How does an antibody grip a surface where acidic, basic, amide and aromatic side chains lie side by side? Polar groups must give up water to join an interface, so a binder has to match their chemistry as well as their shape. Here the surface belongs to an acidic leucine-rich nuclear phosphoprotein 32 family member, and the binder is an antibody Fv. Every structure and outcome below is computed rather than measured.

Target: LTLRKKIHVKIKIRDGKYVRELVLDNCKSNDGKIEGLTAEFVNLEFLSLINVGLISVSNLPKLPKLKKLELSDNRICGGLDMLAEKLPNLTHLNLSGNKLKDISTLEPLKKLECLKSLDLFNCEVTNLNDYRESVFKLLPQLTYLDGYDREDREAPDSDAEVDGVDEEEEDEGE

Starting binder: VH: QITLKESGPTLVKPTQTLTLTCTVSGFSLKEYGVNWIRQPPGKALEWLGVIWYSHRKHYNAAFMSRLTITKDNSKNQVVLTMNNMDPVDTATYYCARNAGGLQFLGLDYWGQGTLVTVSS VL: DIQMTQSPSSLSASVGDRVTITCKASQDIRKRLAWYQQKPGKAPKLLIYDADRLDTGVPDRFSGSGYGTDFTFTISSLQPEDIATYFCQQGAGLSLTFGQGTKLEIK

Folding the sequences together gives this model.
């Protein structure tokens, strides 16, 4: 039930360096922090931490291949500066249902140069006047905000799965 | 003054498609989402779906196979389309505004509702 | 979907009584809950949002409380004009489900 225990069970089944996707949803966090996740997950491409009571993401290890991070329904109100250092190739970030109130709390996301998609649904920040314009101005690298681009076109459902770079690594045995 | 008004047919035959239009005034669909809710006579409110100001849509799972919500920001219109109508779908249909942006903060303004009867 | 169980389904009280209605969510919704008043033949009216905040113009005899799964709506001193059906609605899930309603009558 705790993050530490669930990660421990996953490692017993498969060595962390072979794990591409890790789903830790609905676990309990200790003091709202990530614990038990180590840099051994060198090939991790997808991490889900939905509804685990997180206040902070500061304990994230370096995950150089991580493309998609799900942090929905936590208690995060800021402290996003670590994401760019730890997750340099992140393309999709879902922060829906968190406690983000001001555009200024998103400032650190500028350093996520590969960030393509951001979801802030159910955050107080979405209630601000000119919210979409402000976020796209702050994050010019961003293609999709809350599932839609600047011209109100919906993001493709398969976009996160079909990128060829990481799938080429999986297809090395061809 | 903020208003929402439902319009469309009041009598529909079984298997037909219902199309209802919510015409809004006093606020922008670029800033506020609109929900559709129905209430069968003498029964509870039943949430059908929402189109958020960003065009993001969410539907009640029980209806999502036959339900579509669209909007036209320039015409101030939100349209509900519901396929394959059945007599159990007889209800008063409401549109209502979400007070927040992409965050639920309650439905602060409602239309007067329109009764749709489904019978042969 | 998150289910909202509202109780009682009906109640009768005298003018001046304290009235309490409850809603229970099938899972944690934090404080993402609204309360509505619906008079016969009328659309619902928003009374309370965020579990405990009164909408503009709502009399202070109405109040709400709760966090997580258990929520309470209170009328501190019932007035004749408070005859209505009351609904809760959760806003934590993708579906924004209502409770089944509580019909309030004056003795």
């Amino acid at each position: 039930l705790t993050l530490r225990k669930k990660i421990h069970v996953k490692i017993k089944i498969r060595d962390g360096k072979y794990v591409r996707e890790l789903v830790l949803d609905n676990c309990k966090s200790n003091d709202g922090k990530i614990e038990g996740l180590t840099a051994e997950f060198v090939n991790l491409e997808f991490l889900s931490l939905i509804n685990v009571g997180l206040i902070s993401v500061s304990n994230l290890p370096k995950l150089p291949k991580l493309k998609k991070l799900e942090l929905s329904d936590n208690r995060i109100c800021g402290g996003l500066d670590m994401l760019a250092e730890k997750l340099p190739n992140l393309t999709h970030l879902n922060l829906s249902g968190n406690k983000l109130k001001d555009i200024s709390t998103l400032e650190p996301l500028k350093k996520l140069e590969c960030l393509k998609s951001l979801d802030l649904f159910n955050c107080e920040v979405t209630n601000l006047n000119d919210y979409r314009e402000s976020v796209f101005k702050l994050l010019p690298q961003l293609t999709y905000l809350d599932g839609y681009d600047r011209e109100d076109r919906e993001a493709p459902d398969s976009d996160a799965e079909v990128d060829g770079v990481d799938e080429e690594e999986e297809d090395e045995g061809e | 003054q903020i208003t929402l008004k439902e319009s469309g047919p009041t009598l529909v035959k079984p298997t037909q498609t219902l199309t209802l239009t919510c015409t809004v005034s006093g606020f922008s669909l670029k800033e506020y989402g609109v929900n559709w809710i129905r209430q069968p006579p003498g029964k509870a409110l039943e949430w059908l779906g929402v189109i958020w100001y960003s065009h993001r849509k969410h539907y009640n799972a029980a209806f999502m196979s036959r339900l579509t919500i669209t909007k036209d920001n320039s015409k101030n219109q939100v349209v509900l389309t519901m396929n394959n109508m059945d007599p159990v779908d007889t209800a008063t249909y409401y549109c209502a505004r979400n007070a927040g942006g992409l965050q639920f903060l309650g439905l602060d303004y409602w239309g007067q509702g329109t009764l749709v009867t489904v019978s042969s | 979907d998150i289910q909202m169980t509202q109780s009682p389904s009906s109640l009768s009280a005298s003018v001046g009584d304290r009235v309490t209605i409850t809603c229970k969510a099938s899972q944690d919704i934090r404080k993402r809950l609204a309360w509505y008043q619906q008079k016969p033949g009328k659309a619902p009216k928003l009374l309370i949002y965020d579990a405990d905040r009164l909408d503009t113009g709502v009399p202070d005899r109405f109040s709400g409380s709760g966090y997580g799964t258990d929520f309470t709506f209170t009328i501190s001193s019932l007035q004749p004009e408070d005859i209505a059906t009351y609904f809760c609605q959760q806003g934590a899930g993708l579906s924004l489900t209502f409770g089944q309603g509580t019909k309030l009558e004056i003795k």

H: and L: mark the binder's heavy and light chains, each numbered sequentially, and unprefixed residues are the target's. Each design makes one swap in the parent, the best binder so far.

## Design 1

Problem: Is binding impaired by H:L105I in CDR-H3?

Solution: No, predicted binding is enhanced, and this becomes the parent. Leucine and isoleucine both only graze Asn127, but H:Gln103 gains a hydrogen bond to the Asn122 backbone. Branching closer to the main chain may help set the loop's shape.

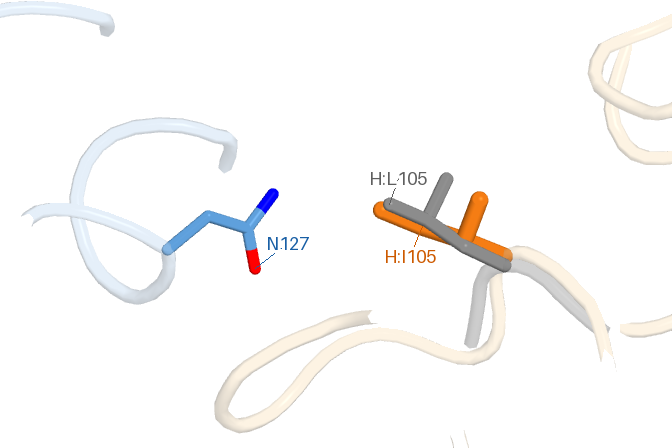
H:L105I beside Asn127, with the old side chain gray, the new one orange and the target blue. These views use one predicted model apiece and draw its polar contacts as dashes; the discussion ignores those that don't recur across predictions.

## Design 2

Problem: With H:G101H in CDR-H3, does the binder hold on any differently?

Solution: Yes, it is predicted to hold better, and the swap is kept. The backbone hydrogen bond to Asn127 persists. H:Phe104 now meets Phe121 and Asn122, and H:Arg56 bonds to Tyr148, although an Asp152 contact and a bond to Thr126 disappear. Replacing flexible glycine may steady the loop.

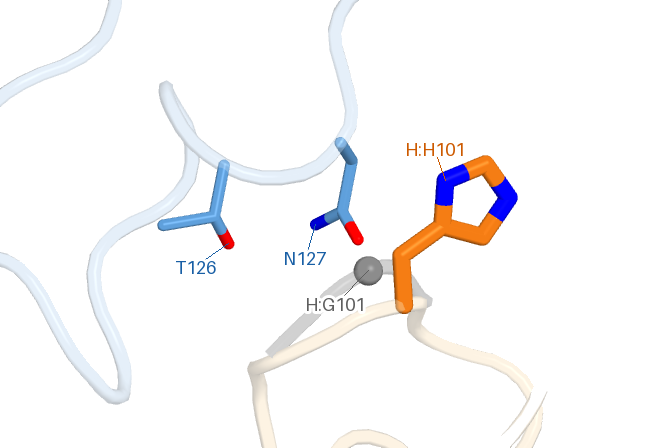
H:G101H with Thr126 and Asn127.

## Design 3

Problem: How would L:A92Y in CDR-L3 change engagement with the target?

Solution: It weakens predicted engagement, so the parent stays. The backbones of L:Ala92 and L:Gly91 both hydrogen-bond to Asn122. With tyrosine those bonds vanish, leaving only glancing contact with Asn51, Asp73 and Asn122. The ring probably displaces the loop.

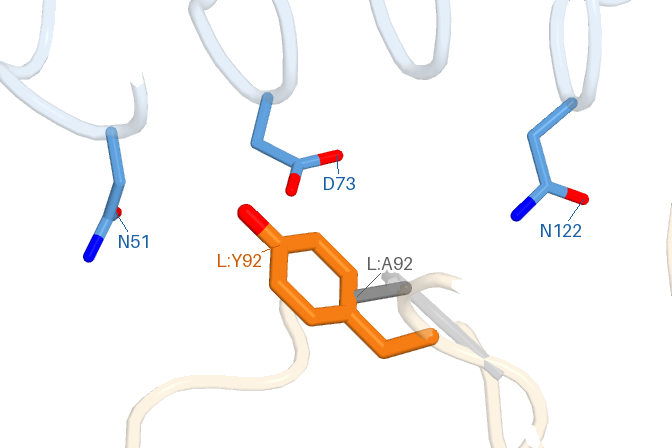
L:A92Y with Asn51, Asp73 and Asn122.

## Design 4

Problem: Is binding preserved, improved or reduced following L:G93N in CDR-L3?

Solution: Reduced, by prediction, and the swap is dropped. Glycine's backbone bonds to Asn122, whereas asparagine finds no lasting partner. L:Ala92 also loses its Asn122 bond, and H:Phe104 leaves Phe121. The loop may need a conformation that glycine adopts more easily.

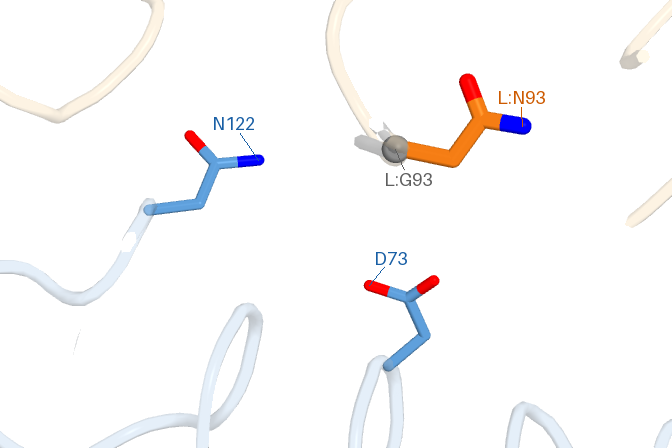
L:G93N with Asp73 and Asn122.

## Design 5

Problem: Is binding impaired by L:K31D in CDR-L1?

Solution: Not at all; predicted binding is enhanced, making this the parent. Lysine has no stable contact, while aspartate forms a salt bridge with Lys99. Pairing opposite charges apparently outweighs the loss of packing between H:His55 and Tyr148.

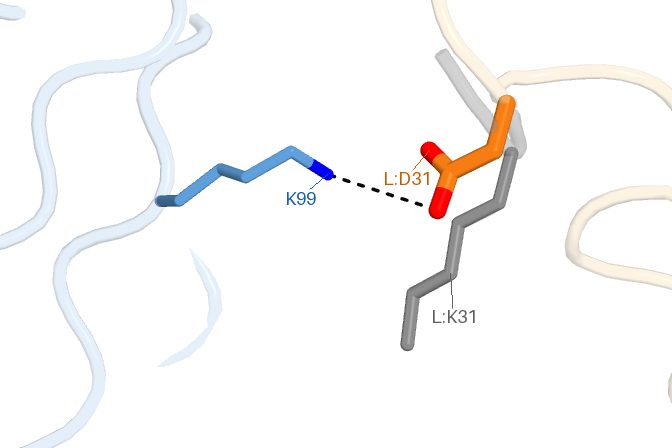
L:K31D with Lys99.

## Design 6

Problem: If we swap in H:L102Y in CDR-H3, does the binder's hold change?

Solution: Yes, its predicted hold is far weaker, and leucine stays. Both residues nestle against Phe121, Thr126 and Asp146 and bond backbone to backbone with Asn122. Contacts with Arg132 and Thr126 appear elsewhere, but H:Arg56 leaves Phe121. Tyrosine may crowd this spot, though the contacts hardly explain so large a drop.

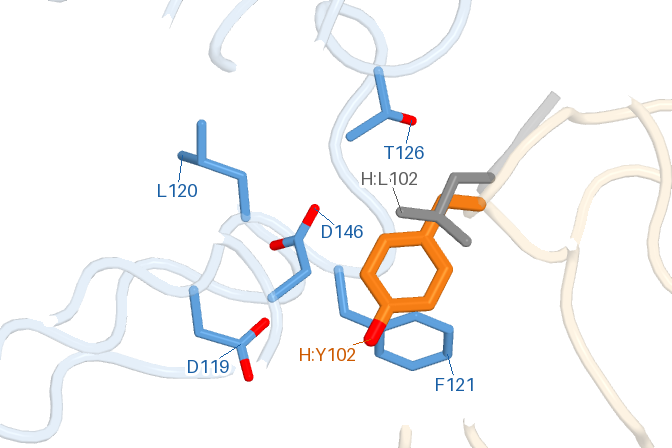
H:L102Y with Phe121, Thr126 and Asp146.

## Design 7

Problem: How would L:D31A in CDR-L1 change engagement?

Solution: It greatly weakens modelled engagement, so aspartate stays. Alanine loses the Lys99 salt bridge, and a new bond from L:Arg32 to the Asn122 backbone does not compensate. This suggests that aspartate contributes through its own charge, beyond simply removing a lysine.

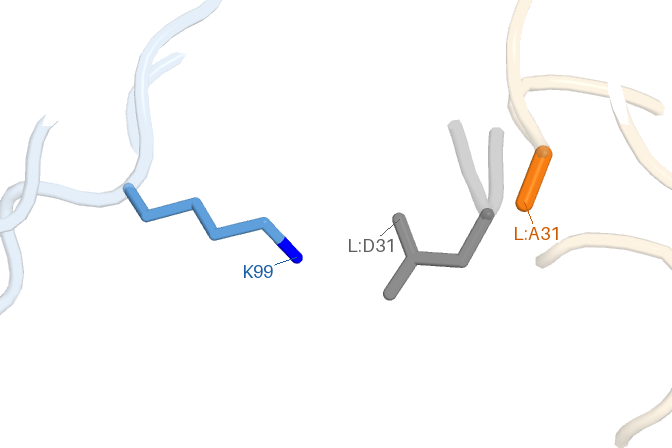
L:D31A with Lys99.

## Design 8

Problem: Is binding preserved, improved or reduced following H:Q103S in CDR-H3?

Solution: Sharply reduced in the prediction, so the parent stands. Glutamine lies against Asn122 and Cys123 and hydrogen-bonds to Asn127. Serine retains the Asn122 and Asn127 contacts but misses Cys123, probably because it is too short to fill the space.

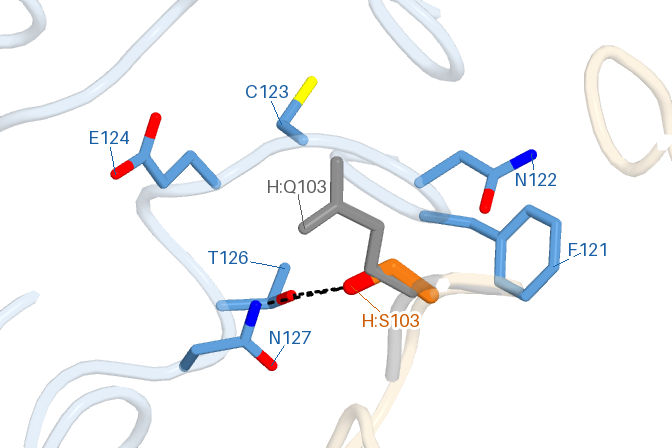
H:Q103S with Asn122, Cys123 and Asn127.

## Design 9

Problem: Is binding impaired by L:G93S in CDR-L3?

Solution: Yes, predicted binding is badly impaired, and glycine stays. Its backbone bond to Asn122 goes unreplaced, H:Phe104 leaves Phe121, and L:Arg30 loses Asp73. Since both serine and asparagine cost binding in the model, this turn may tolerate little besides glycine.

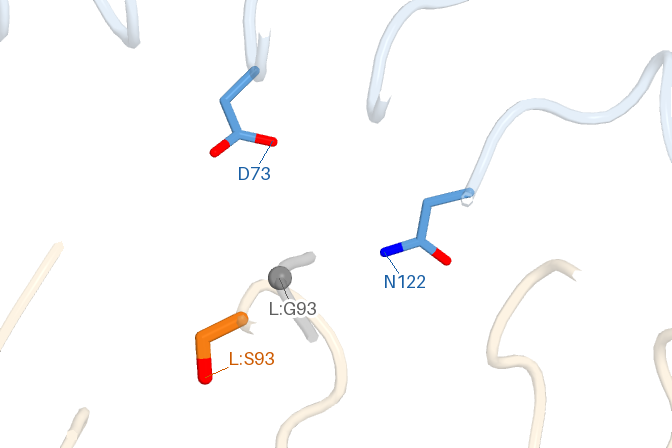
L:G93S with Asp73 and Asn122.

## Design 10

Problem: With L:R30Q in CDR-L1, does the binder hold on any differently?

Solution: Not really; the predicted hold is about the same, and the parent is retained. Arginine bonds to the backbones of Asp73, Asn74 and Gly97 and rests against Asp73 and Arg75. Glutamine keeps Asn74 and Arg75 and adds a hydrogen bond to Lys99. L:Arg32 picks up Gly97 and Asn98 but nears the like-charged Lys99. Gains and losses seem to cancel.

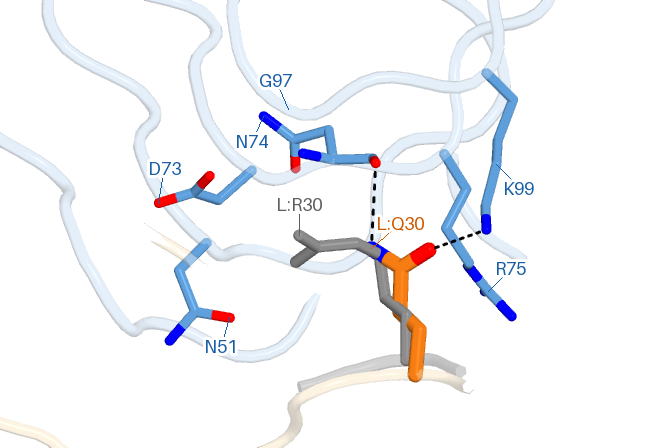
L:R30Q with Asp73, Asn74, Arg75, Gly97 and Lys99.

## Design 11

Problem: How would H:L102I in CDR-H3 change engagement?

Solution: It weakens computed engagement severely and is discarded. Isoleucine keeps leucine's contacts with Phe121, Asn122, Thr126 and Asp146, while L:Arg30 loses Asp73 and H:His55 gains Tyr148. These shifts leave the size of the loss unexplained, though leucine's exact shape may matter.

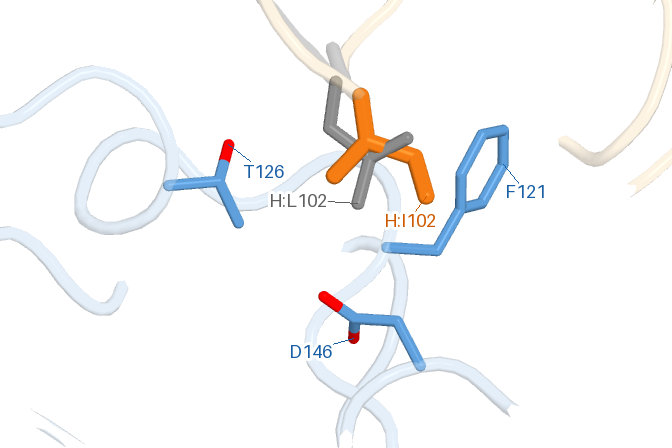
H:L102I with Phe121, Thr126 and Asp146.

## Design 12

Problem: Is binding preserved, improved or reduced following H:R56W in CDR-H2?

Solution: Predicted binding is greatly reduced, so arginine stays. It forms a salt bridge with Asp119, leans on Phe121 and bonds to the Asp146 backbone. The variant cannot be placed reliably, so its contacts are unknown, but neutral tryptophan cannot supply that salt bridge.

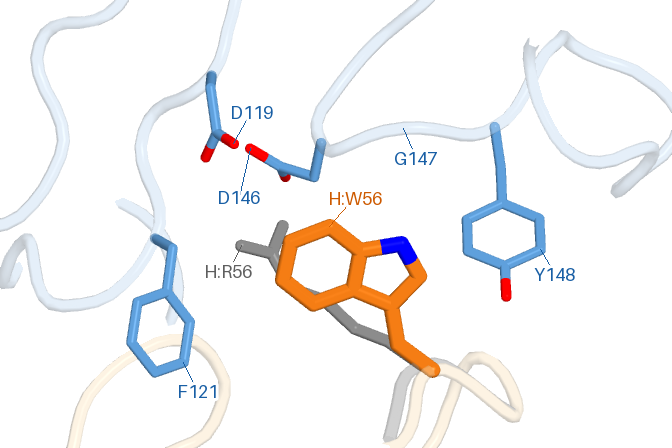
H:R56W laid onto the parent's pose, with Asp119, Phe121, Asp146 and Tyr148.

## Design 13

Problem: Is binding impaired by H:Q103N in CDR-H3?

Solution: Yes, it is predicted to be impaired, and glutamine stays. Asparagine still touches Asn122 but loses Cys123 and the Asn127 hydrogen bond. It carries the same amide on a chain one carbon shorter, so reach again seems to matter.

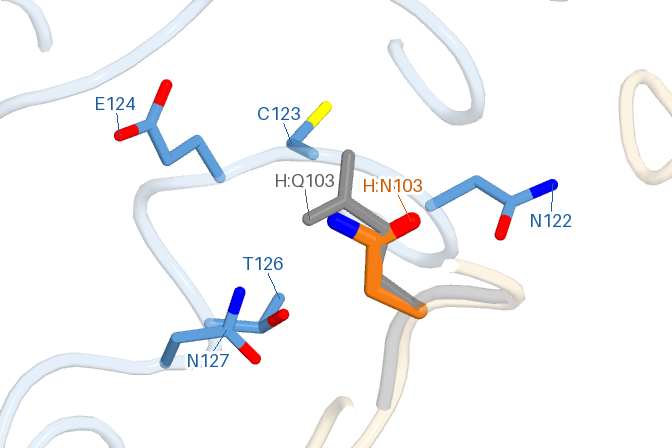
H:Q103N with Asn122, Cys123 and Asn127.

## Design 14

Problem: If we swap in H:R56H in CDR-H2, does the binder's hold change?

Solution: Yes, its modelled hold is far weaker, and the parent stands. Histidine keeps the Asp146 backbone bond and settles against Asp146 and Tyr148, but gives up Asp119 and Phe121. Shorter and mostly neutral, it probably lacks the reach and charge needed here.

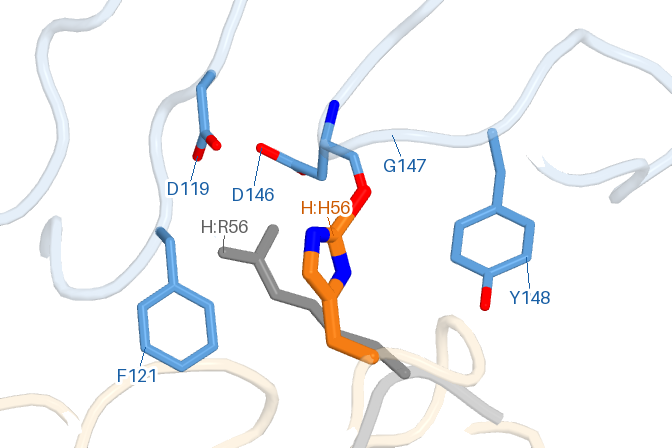
H:R56H with Asp119, Phe121, Asp146 and Tyr148.

## Design 15

Problem: How would L:A92Y in CDR-L3 change engagement now that the parent carries L:Asp31?

Solution: It greatly weakens predicted engagement, so alanine stays. Tyrosine now hydrogen-bonds to Asn51 and rests on Asp73, yet the backbone bonds from this position and L:Gly91 to Asn122 are again lost. The new side-chain contacts appear to be a poor trade.

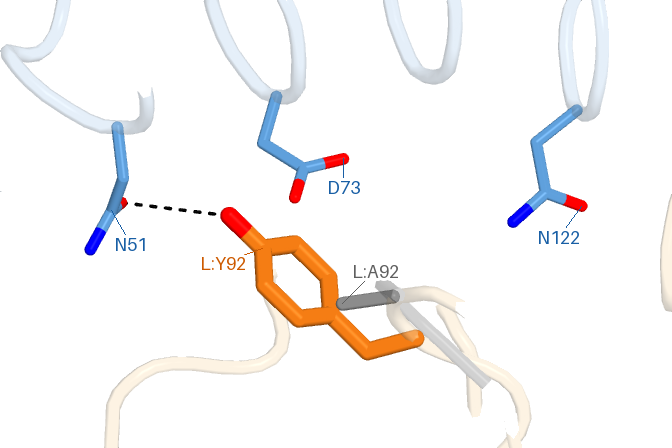
L:A92Y with Asn51, Asp73 and Asn122.

## What the target wants

The best binder is Design 5, carrying H:L105I + H:G101H + L:K31D. Its predicted binding is far better than the starting binder's, and its interface is modelled with confidence.

Final binder: VH: QITLKESGPTLVKPTQTLTLTCTVSGFSLKEYGVNWIRQPPGKALEWLGVIWYSHRKHYNAAFMSRLTITKDNSKNQVVLTMNNMDPVDTATYYCARNAGHLQFIGLDYWGQGTLVTVSS VL: DIQMTQSPSSLSASVGDRVTITCKASQDIRDRLAWYQQKPGKAPKLLIYDADRLDTGVPDRFSGSGYGTDFTFTISSLQPEDIATYFCQQGAGLSLTFGQGTKLEIK

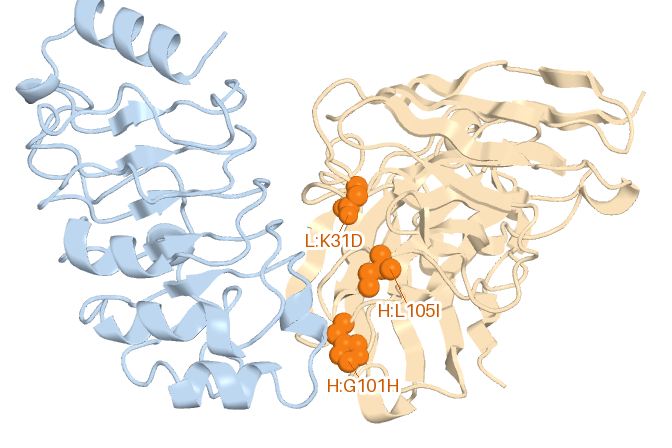
The final complex, with the target pale blue, the binder pale orange and side chains that differ from the start as orange spheres.

The predictions favor an interface centered on Phe121 and Asn122. Aromatic and aliphatic side chains, including H:Trp52, H:His58, H:Leu102, H:Phe104 and L:Leu94, surround Phe121, while the backbones of both CDR3 loops bond to Asn122. In CDR-H3, the preferred features are the shape of H:Leu102 and the reach of H:Gln103, with H:His101 and H:Ile105 probably supporting the loop. In CDR-L3, the small L:Ala92 and L:Gly93 fare best.

The predictions also favor matching charges locally, even on an acidic protein: positive H:Arg56 against Asp119, and negative L:Asp31 against Lys99. L:Arg30 is more forgiving, with glutamine serving about equally well. The changes to avoid are those that break either salt bridge, reshape H:Leu102, shorten H:Gln103 or add bulk where CDR-L3 meets Asn122.